The binder covers a mostly helical surface of the regulatory protein RecX from Thermotogales, where leucines and a phenylalanine lie among serines and charged side chains. The binder itself is a helical miniprotein of 79 residues.

Target sequence: MRKRRQSKYELQSNRNNLDSFESHNEWEDEKGYQNSKQLNRSSKKRAKSDPLSVALRFIKFRARSQWEVENRLKKEGFSDEVINQTIEKLKESGFIDDEKFAYLYAYDSLVIHYKGPYRIRYELRQLHVDEYVIEDAIKKVLEEVDVQEIIEKLTKGLDEHKKREKLYRHGFGGDW

Starting binder: MTEQERLLAILVIGLRIFAKEDDEEMIEMWLAQHAKKAAEKGKEEALRLLREAREEAENEGDEKLVKHIDKEIARVESQ

A model of the two together, with the target as the first chain:
């Protein structure tokens, strides 16, 4: 029941089916000829834009961790003070929310990509999500998802040796 | 400053930036997110926030921004 509600949030993304396209359109050349008009936002036009505009465009097409947004603003040359003020606004508005980000990341990683907790933890650490946030997200997802069903799908048709190897590669460890 | 007052201030700051940039998509996205955030405390709180932002835009003579805010008010009212 709760999983269906989370699927509805992801189906919202999939509902426009633009979500995967929005969040993954970095290589699609923005499939719409509207995205060929991203040249209008070319670096010259927006290179020294307000940090809020830079950050919001970065978040627009997929959820980001706080660190990812901070790093993007740093690359644009904004000072740490300006970055911190911008991040605070985005957090107050709910555009940055590492708890929600980590939960959605963990859910998609497990359910869609068959990644176990060890891999999820590693990847969220690379996105500089706080350890307590990571562990809480993994705990919530494991409580909501039938992990044995996922493991069965992942290892279908494999003997025990190959099953164990695949589970380790996907980040489930040996306890599954 | 209260949480509601901070949210309004942030909403207005962003609307001014995006209106100056003539970025309609950002205006709509900024409005929708702030309405959603305010709605955590009830639909009436979201409407109050939007109406206060509308008053600010109207006082500044920004008729285009007022239209965007009215569109968002209508969306919230229909929910």
């Amino acid at each position: 029941m709760r999983k269906r509600r989370q699927s509805k949030y992801e189906l919202q993304s999939n509902r426009n089916n633009l979500d995967s396209f929005e969040s993954h359109n970095e290589w699609e050349d923005e499939k719409g000829y509207q995205n060929s008009k991203q040249l209008n936002r070319s670096s010259k036009k927006r290179a020294k834009s307000d940090p809020l505009s830079v950050a919001l465009r970065f978040i627009k097409f997929r959820a980001r961790s706080q660190w990812e947004v901070e790093n993007r603003l740093k690359k644009e040359g904004f000072s740490d003070e300006v970055i911190n003020q911008t991040i605070e606004k985005l957090k107050e508005s709910g555009f940055i929310d590492d708890e929600k980000f980590a939960y959605l990341y963990a859910y998609d990683s497990l359910v869609i990509h068959y990644k176990g907790p060890y891999r999820i933890r590693y990847e969220l650490r690379q996105l500089h999500v706080d350890e307590y946030v990571i562990e809480d997200a993994i705990k919530k997802v494991l409580e909501e998802v039938d992990v044995q069903e996922i493991i069965e799908k992942l290892t279908k048709g494999l003997d025990e040796h190959k099953k164990r190897e695949k589970l380790y590669r996907h980040g489930f460890g040996g306890d599954w | 400053m209260t949480e509601q007052e901070r949210l309004l201030a942030i909403l207005v700051i962003g609307l001014r930036i995006f209106a100056k940039e003539d970025d309609e998509e950002m205006i709509e996205m900024w409005l929708a997110q702030h309405a959603k955030k305010a709605a955590e405390k009830g639909k009436e709180e979201a409407l109050r926030l939007l109406r206060e932002a509308r008053e600010e835009a109207e006082n500044e003579g920004d008729e285009k921004l007022v239209k965007h805010i009215d569109k968002e008010i209508a969306r919230v009212e229909s929910q």

All structures and outcomes here are computed predictions, judged at the interface, and none is measured. Each variant makes swaps in the best binder so far, called the parent sequence, and is compared with it.

How does F18L/N59R fare? Binder Phe18, in helix 1, rests against target Leu52, Ser53 and Leu56, while Asn59, in helix 3, has no lasting contact with RecX.

Result: The variant comes out ahead in the prediction and becomes the parent sequence. Leu18 touches target Leu56, Arg59 finds no steady partner, and binder Trp30 loses target Leu90. Its location makes Leu18 the likelier cause, but neither swap is tested alone.

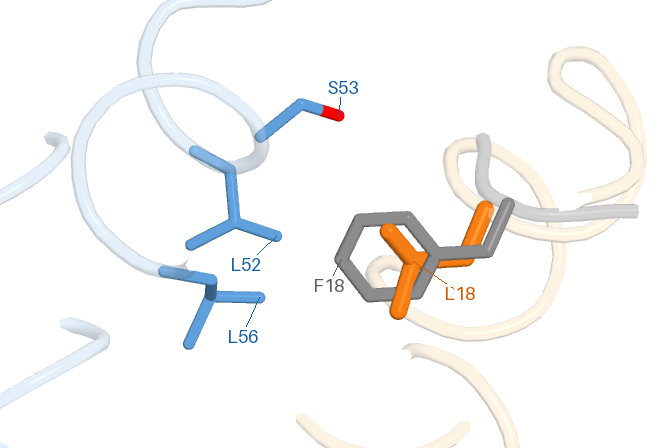
F18L beside target Leu52, Ser53 and Leu56, with the old side chain gray, the new one orange and target residues blue. Throughout, dashed lines are the polar contacts of just the one model drawn; some don't hold up in repeat predictions, and the text doesn't count them.

What follows from I13Q/I17Y in helix 1, where Ile13 grazes target Lys89 and Ile17 leans on target Asp50?

Result: The pair falls far behind, and the prediction cannot place the binder reliably. Added polarity at 13 or bulk at 17 could be responsible.

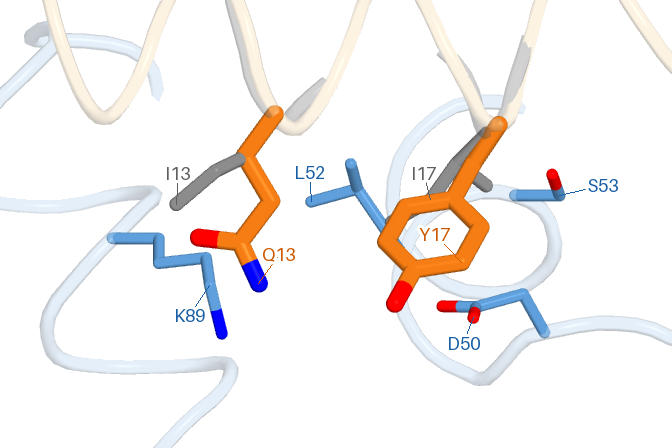
I13Q/I17Y laid onto the parent's pose, near target Asp50, Leu52, Ser53 and Lys89.

Binder Ile10, in helix 1, lies against target Lys89 and Glu92, and loop residue Asp23 forms a salt bridge with target Arg57. What does I10R/D23N do?

Result: It comes out far behind, with no dependable binding arrangement. Asparagine lacks the bridge's negative charge, and arginine may repel target Lys89, so either swap could matter.

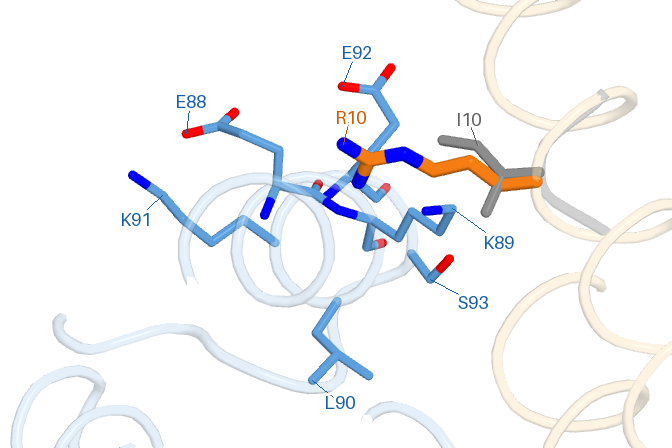
I10R overlaid on the parent's pose, beside target Lys89, Glu92 and their neighbours.

What happens with L18P, which replaces the helix 1 leucine touching target Leu56?

Result: The prediction puts it far behind and leaves its placement uncertain. Proline lacks the backbone hydrogen that helical bonding needs, so it probably distorts helix 1.

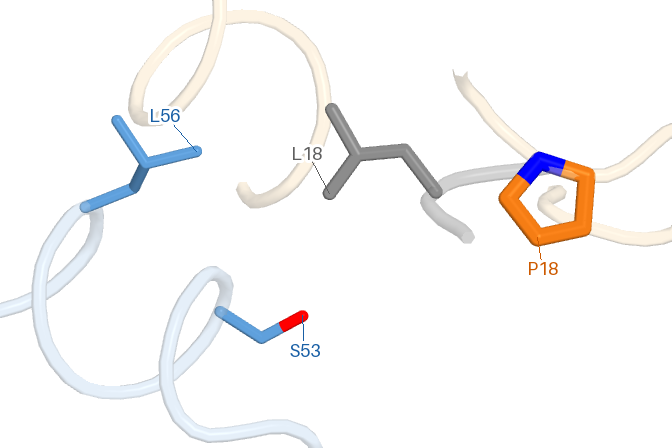
L18P on the parent's pose, with target Ser53 and Leu56.

Arg6, early in binder helix 1, makes a salt bridge with target Glu92. How does R6T compare?

Result: This variant also lands far behind, without a trustworthy docking position. Short, neutral threonine cannot replace the bridge, which suggests that the charge pair anchors this end of the helix.

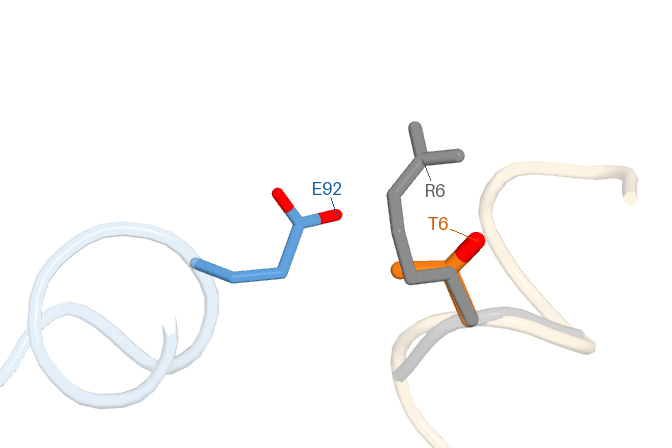
R6T laid onto the parent's pose, opposite target Glu92.

In helix 2, binder Met26 sits against target Leu56 and Arg57. What is the effect of M26L?

Result: It comes out far ahead in the prediction and is carried forward alongside F18L/N59R. Leu26 keeps both contacts and adds target Ser53. Branched and less flexible than methionine, leucine probably fits this spot more snugly and gives up less freedom on binding.

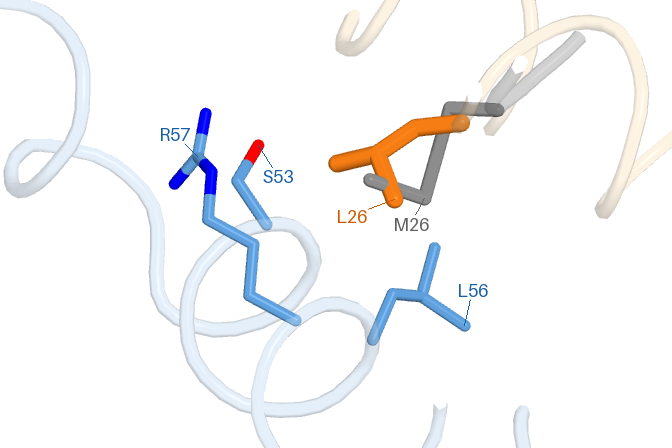
M26L with target Ser53, Leu56 and Arg57.

Where does R48K rank, given that Arg48 in binder helix 3 has no persistent target partner?

Result: It is about level with the parent sequence, which is retained. Lys48 has no such partner either, as might be expected for a swap that preserves charge away from the interface.

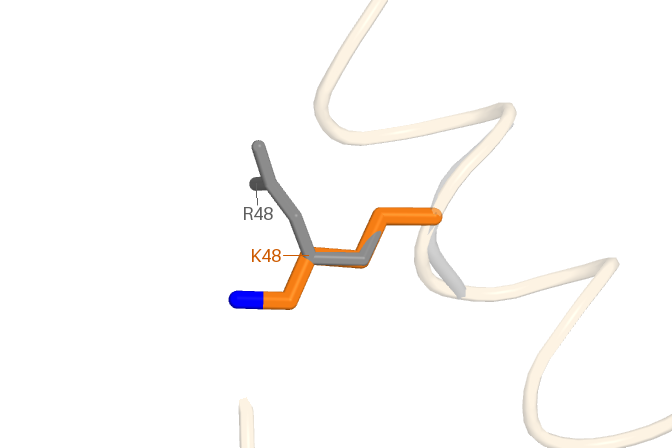
R48K with the old binder laid onto the new pose and no target residue close enough to draw.

Binder Gln33, in helix 2, hydrogen-bonds to the backbone of target Ser93 and Gly94 and touches Phe95. How does Q33Y fare?

Result: The variant comes out behind. Tyr33 lies against target Gly94 and Phe95, the binder shifts, and its Glu25 gains packing with target Lys60. The backbone hydrogen bonds are gone, and the new packing apparently does not make up for them.

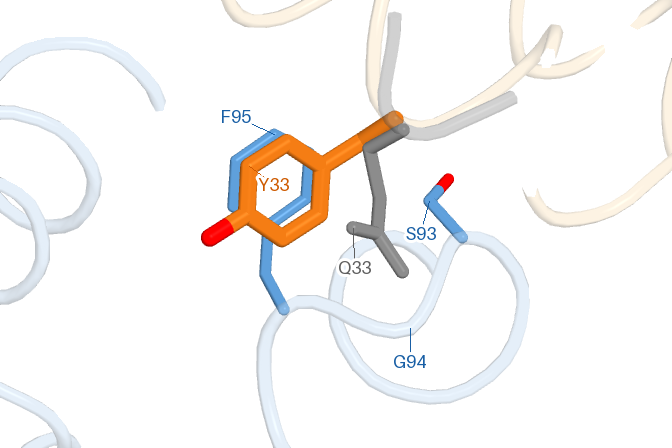
Q33Y beside target Ser93, Gly94 and Phe95.

What about G14I/I17Y in helix 1, where Gly14 just reaches target Leu52 and Ile17 meets target Asp50?

Result: It ends up far behind, with no reliable model of the complex. Both swaps add bulk and may crowd the interface. Tyr17 has now appeared in two trailing variants, though never alone.

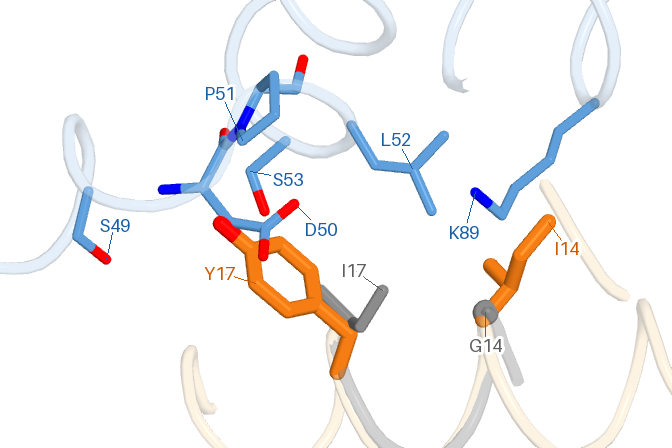
G14I/I17Y on the parent's pose, near target Asp50, Leu52 and Ser53.

Binder Leu26 nestles among target Ser53, Leu56 and Arg57. What does L26Y bring?

Result: Tyrosine drops the design far behind, and its position on RecX becomes uncertain. A site that accepts methionine and favors leucine may lack room for a rigid ring.

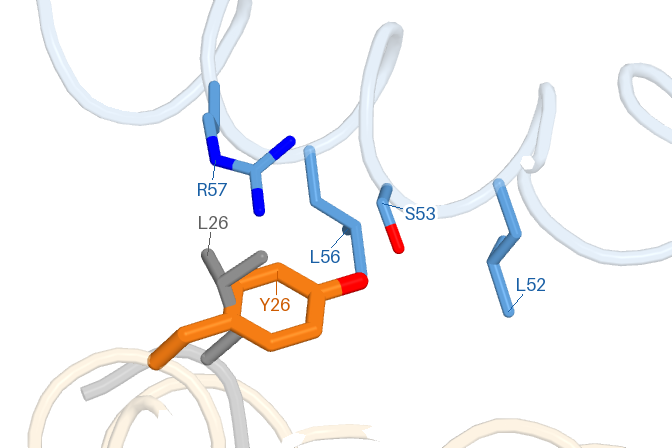
L26Y overlaid on the parent's pose, with target Leu52, Ser53, Leu56 and Arg57.

How does I17A/W30F compare? Binder Ile17 touches target Asp50, and Trp30, in helix 2, covers target Leu52, Leu56 and Phe95.

Result: The prediction is roughly a tie, and the parent sequence stays. Ala17 and Phe30 keep the same partners, while binder Glu25 gains packing with target Lys60. Smaller nonpolar side chains seem adequate here, at least in combination.

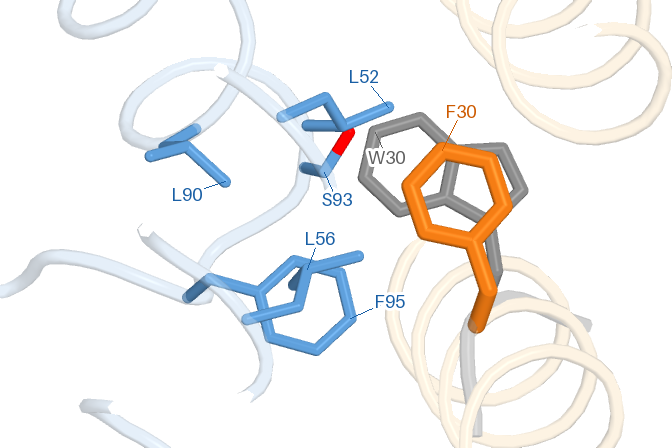
W30F among target Leu52, Leu56, Leu90, Ser93 and Phe95.

Glu21, in binder helix 1, hydrogen-bonds to target Ser53 and pairs with Arg57, while binder Leu26 touches both of these and Leu56. What follows from E21D/L26F?

Result: The variant trails far behind and cannot be placed with confidence. Aspartate keeps the charge but may fall short of its partners, and phenylalanine may crowd position 26.

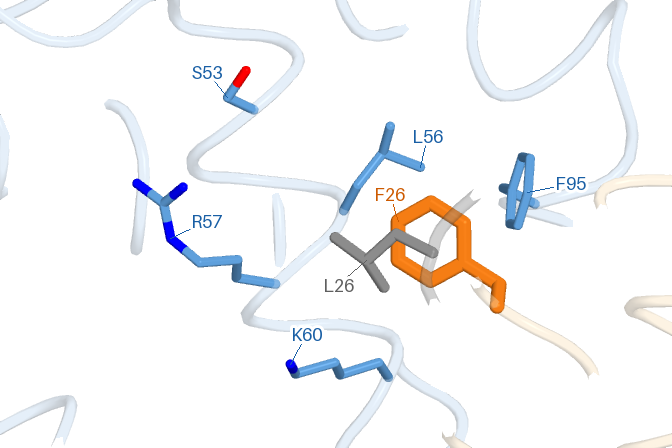
L26F with target Ser53, Leu56, Arg57, Lys60 and Phe95.

What does E21R/Q33F do, given that binder Glu21 bonds to target Ser53 and Arg57, and binder Gln33 to the target backbone at Ser93 and Gly94?

Result: It comes out far behind, with no clear binding arrangement. Arginine may repel target Arg57, and the phenylalanine side chain cannot make glutamine's hydrogen bonds. Their separate costs are unknown.

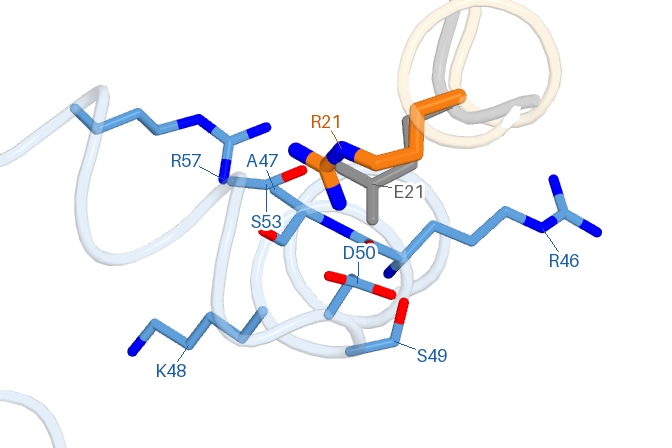
E21R laid onto the parent's pose, near target Asp50, Ser53 and Arg57.

Where does D23Y rank, replacing the binder's loop aspartate that pairs with target Arg57?

Result: The prediction leaves it far behind and without a secure placement. Loss of the salt bridge is a plausible cause, although the ring may also suit the loop poorly.

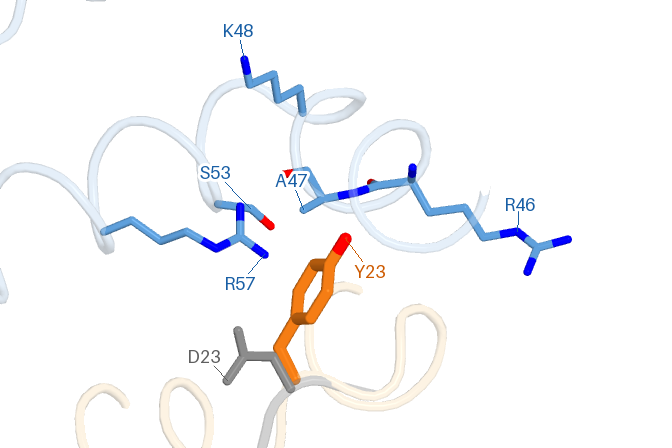
D23Y on the parent's pose, with target Arg46, Ala47, Lys48, Ser53 and Arg57.

Binder Glu25, in helix 2, forms a salt bridge with target Lys60. What happens with E25F?

Result: This swap falls far behind. The binder is modelled in a different arrangement, with Phe25 against target Tyr118, Arg119, Tyr122 and Gly171. Trading a charge pair for an exposed oily ring may draw it toward another surface.

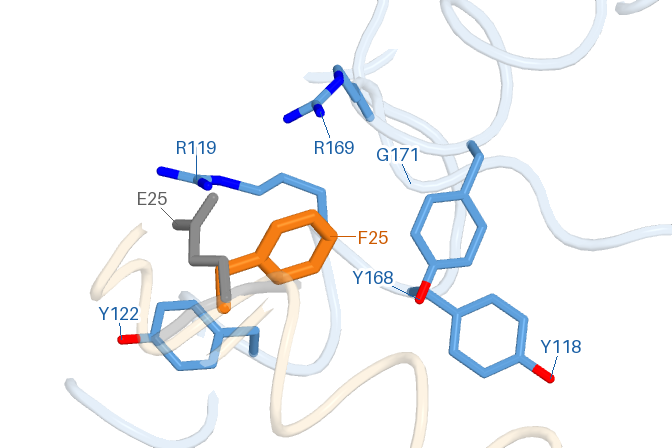
E25F with the old binder laid onto the new pose, near target Tyr118, Arg119, Tyr122 and Gly171.

Lys37, in binder helix 2, only brushes target Glu92 and Ser93. How does K37E fare?

Result: It comes out far behind in the prediction. The binder shifts, leaving Glu37 lightly touching target Ser93 and Gly94, while binder Ile17 gains target Leu52 and binder Trp30 gains target Ser93. Repulsion from target Glu92 may explain this, since charges act without close packing.

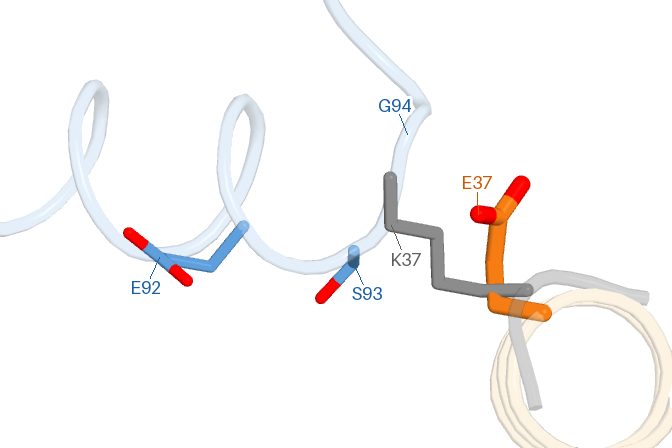
K37E beside target Glu92, Ser93 and Gly94.

What is the effect of D23H/L26I, where binder Asp23 pairs with target Arg57 and binder Leu26 meets target Ser53, Leu56 and Arg57?

Result: The pair lands far behind, with no convincing bound position. Histidine removes the negative charge, and isoleucine branches closer to the backbone than leucine, so either could spoil the fit.

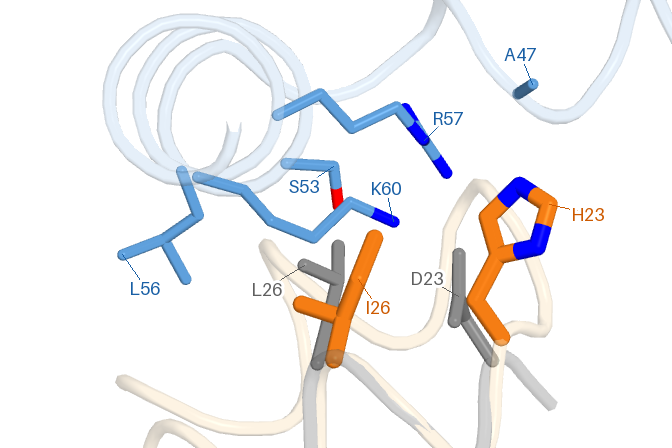
D23H/L26I overlaid on the parent's pose, with target Ser53, Leu56, Arg57 and Lys60.

The best design overall carries F18L/M26L/N59R. It comes out far ahead of the start, and its interface is predicted with confidence.

Final binder: MTEQERLLAILVIGLRILAKEDDEELIEMWLAQHAKKAAEKGKEEALRLLREAREEAEREGDEKLVKHIDKEIARVESQ

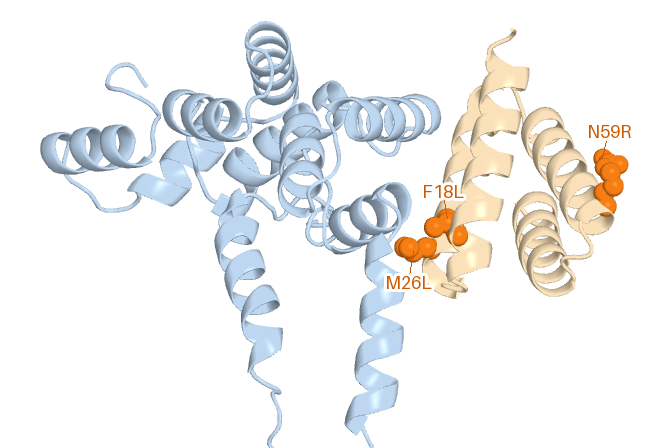
The final complex, with the target pale blue, the binder pale orange and side chains that differ from the start as orange spheres.

The predictions favor a nonpolar centre around target Leu52, Leu56 and Phe95, supplied by binder Leu18, Leu26, Met29 and Trp30. Leucine at 26 has the clearest support, while phenylalanine at 30 is tolerated together with alanine at 17. Around that centre they favor complementary charges: binder Arg6 for target Glu92, binder Glu21 and Asp23 for target Arg57, and binder Glu25 for target Lys60. Binder Gln33 and His34 add hydrogen bonds at target Ser93, and binder Ile10 rests on target Lys89 and Glu92.

They disfavor removing those charge pairs, a negative charge at binder position 37, proline within helix 1, and aromatic rings at 23, 25, 26 or 33, and possibly at 17.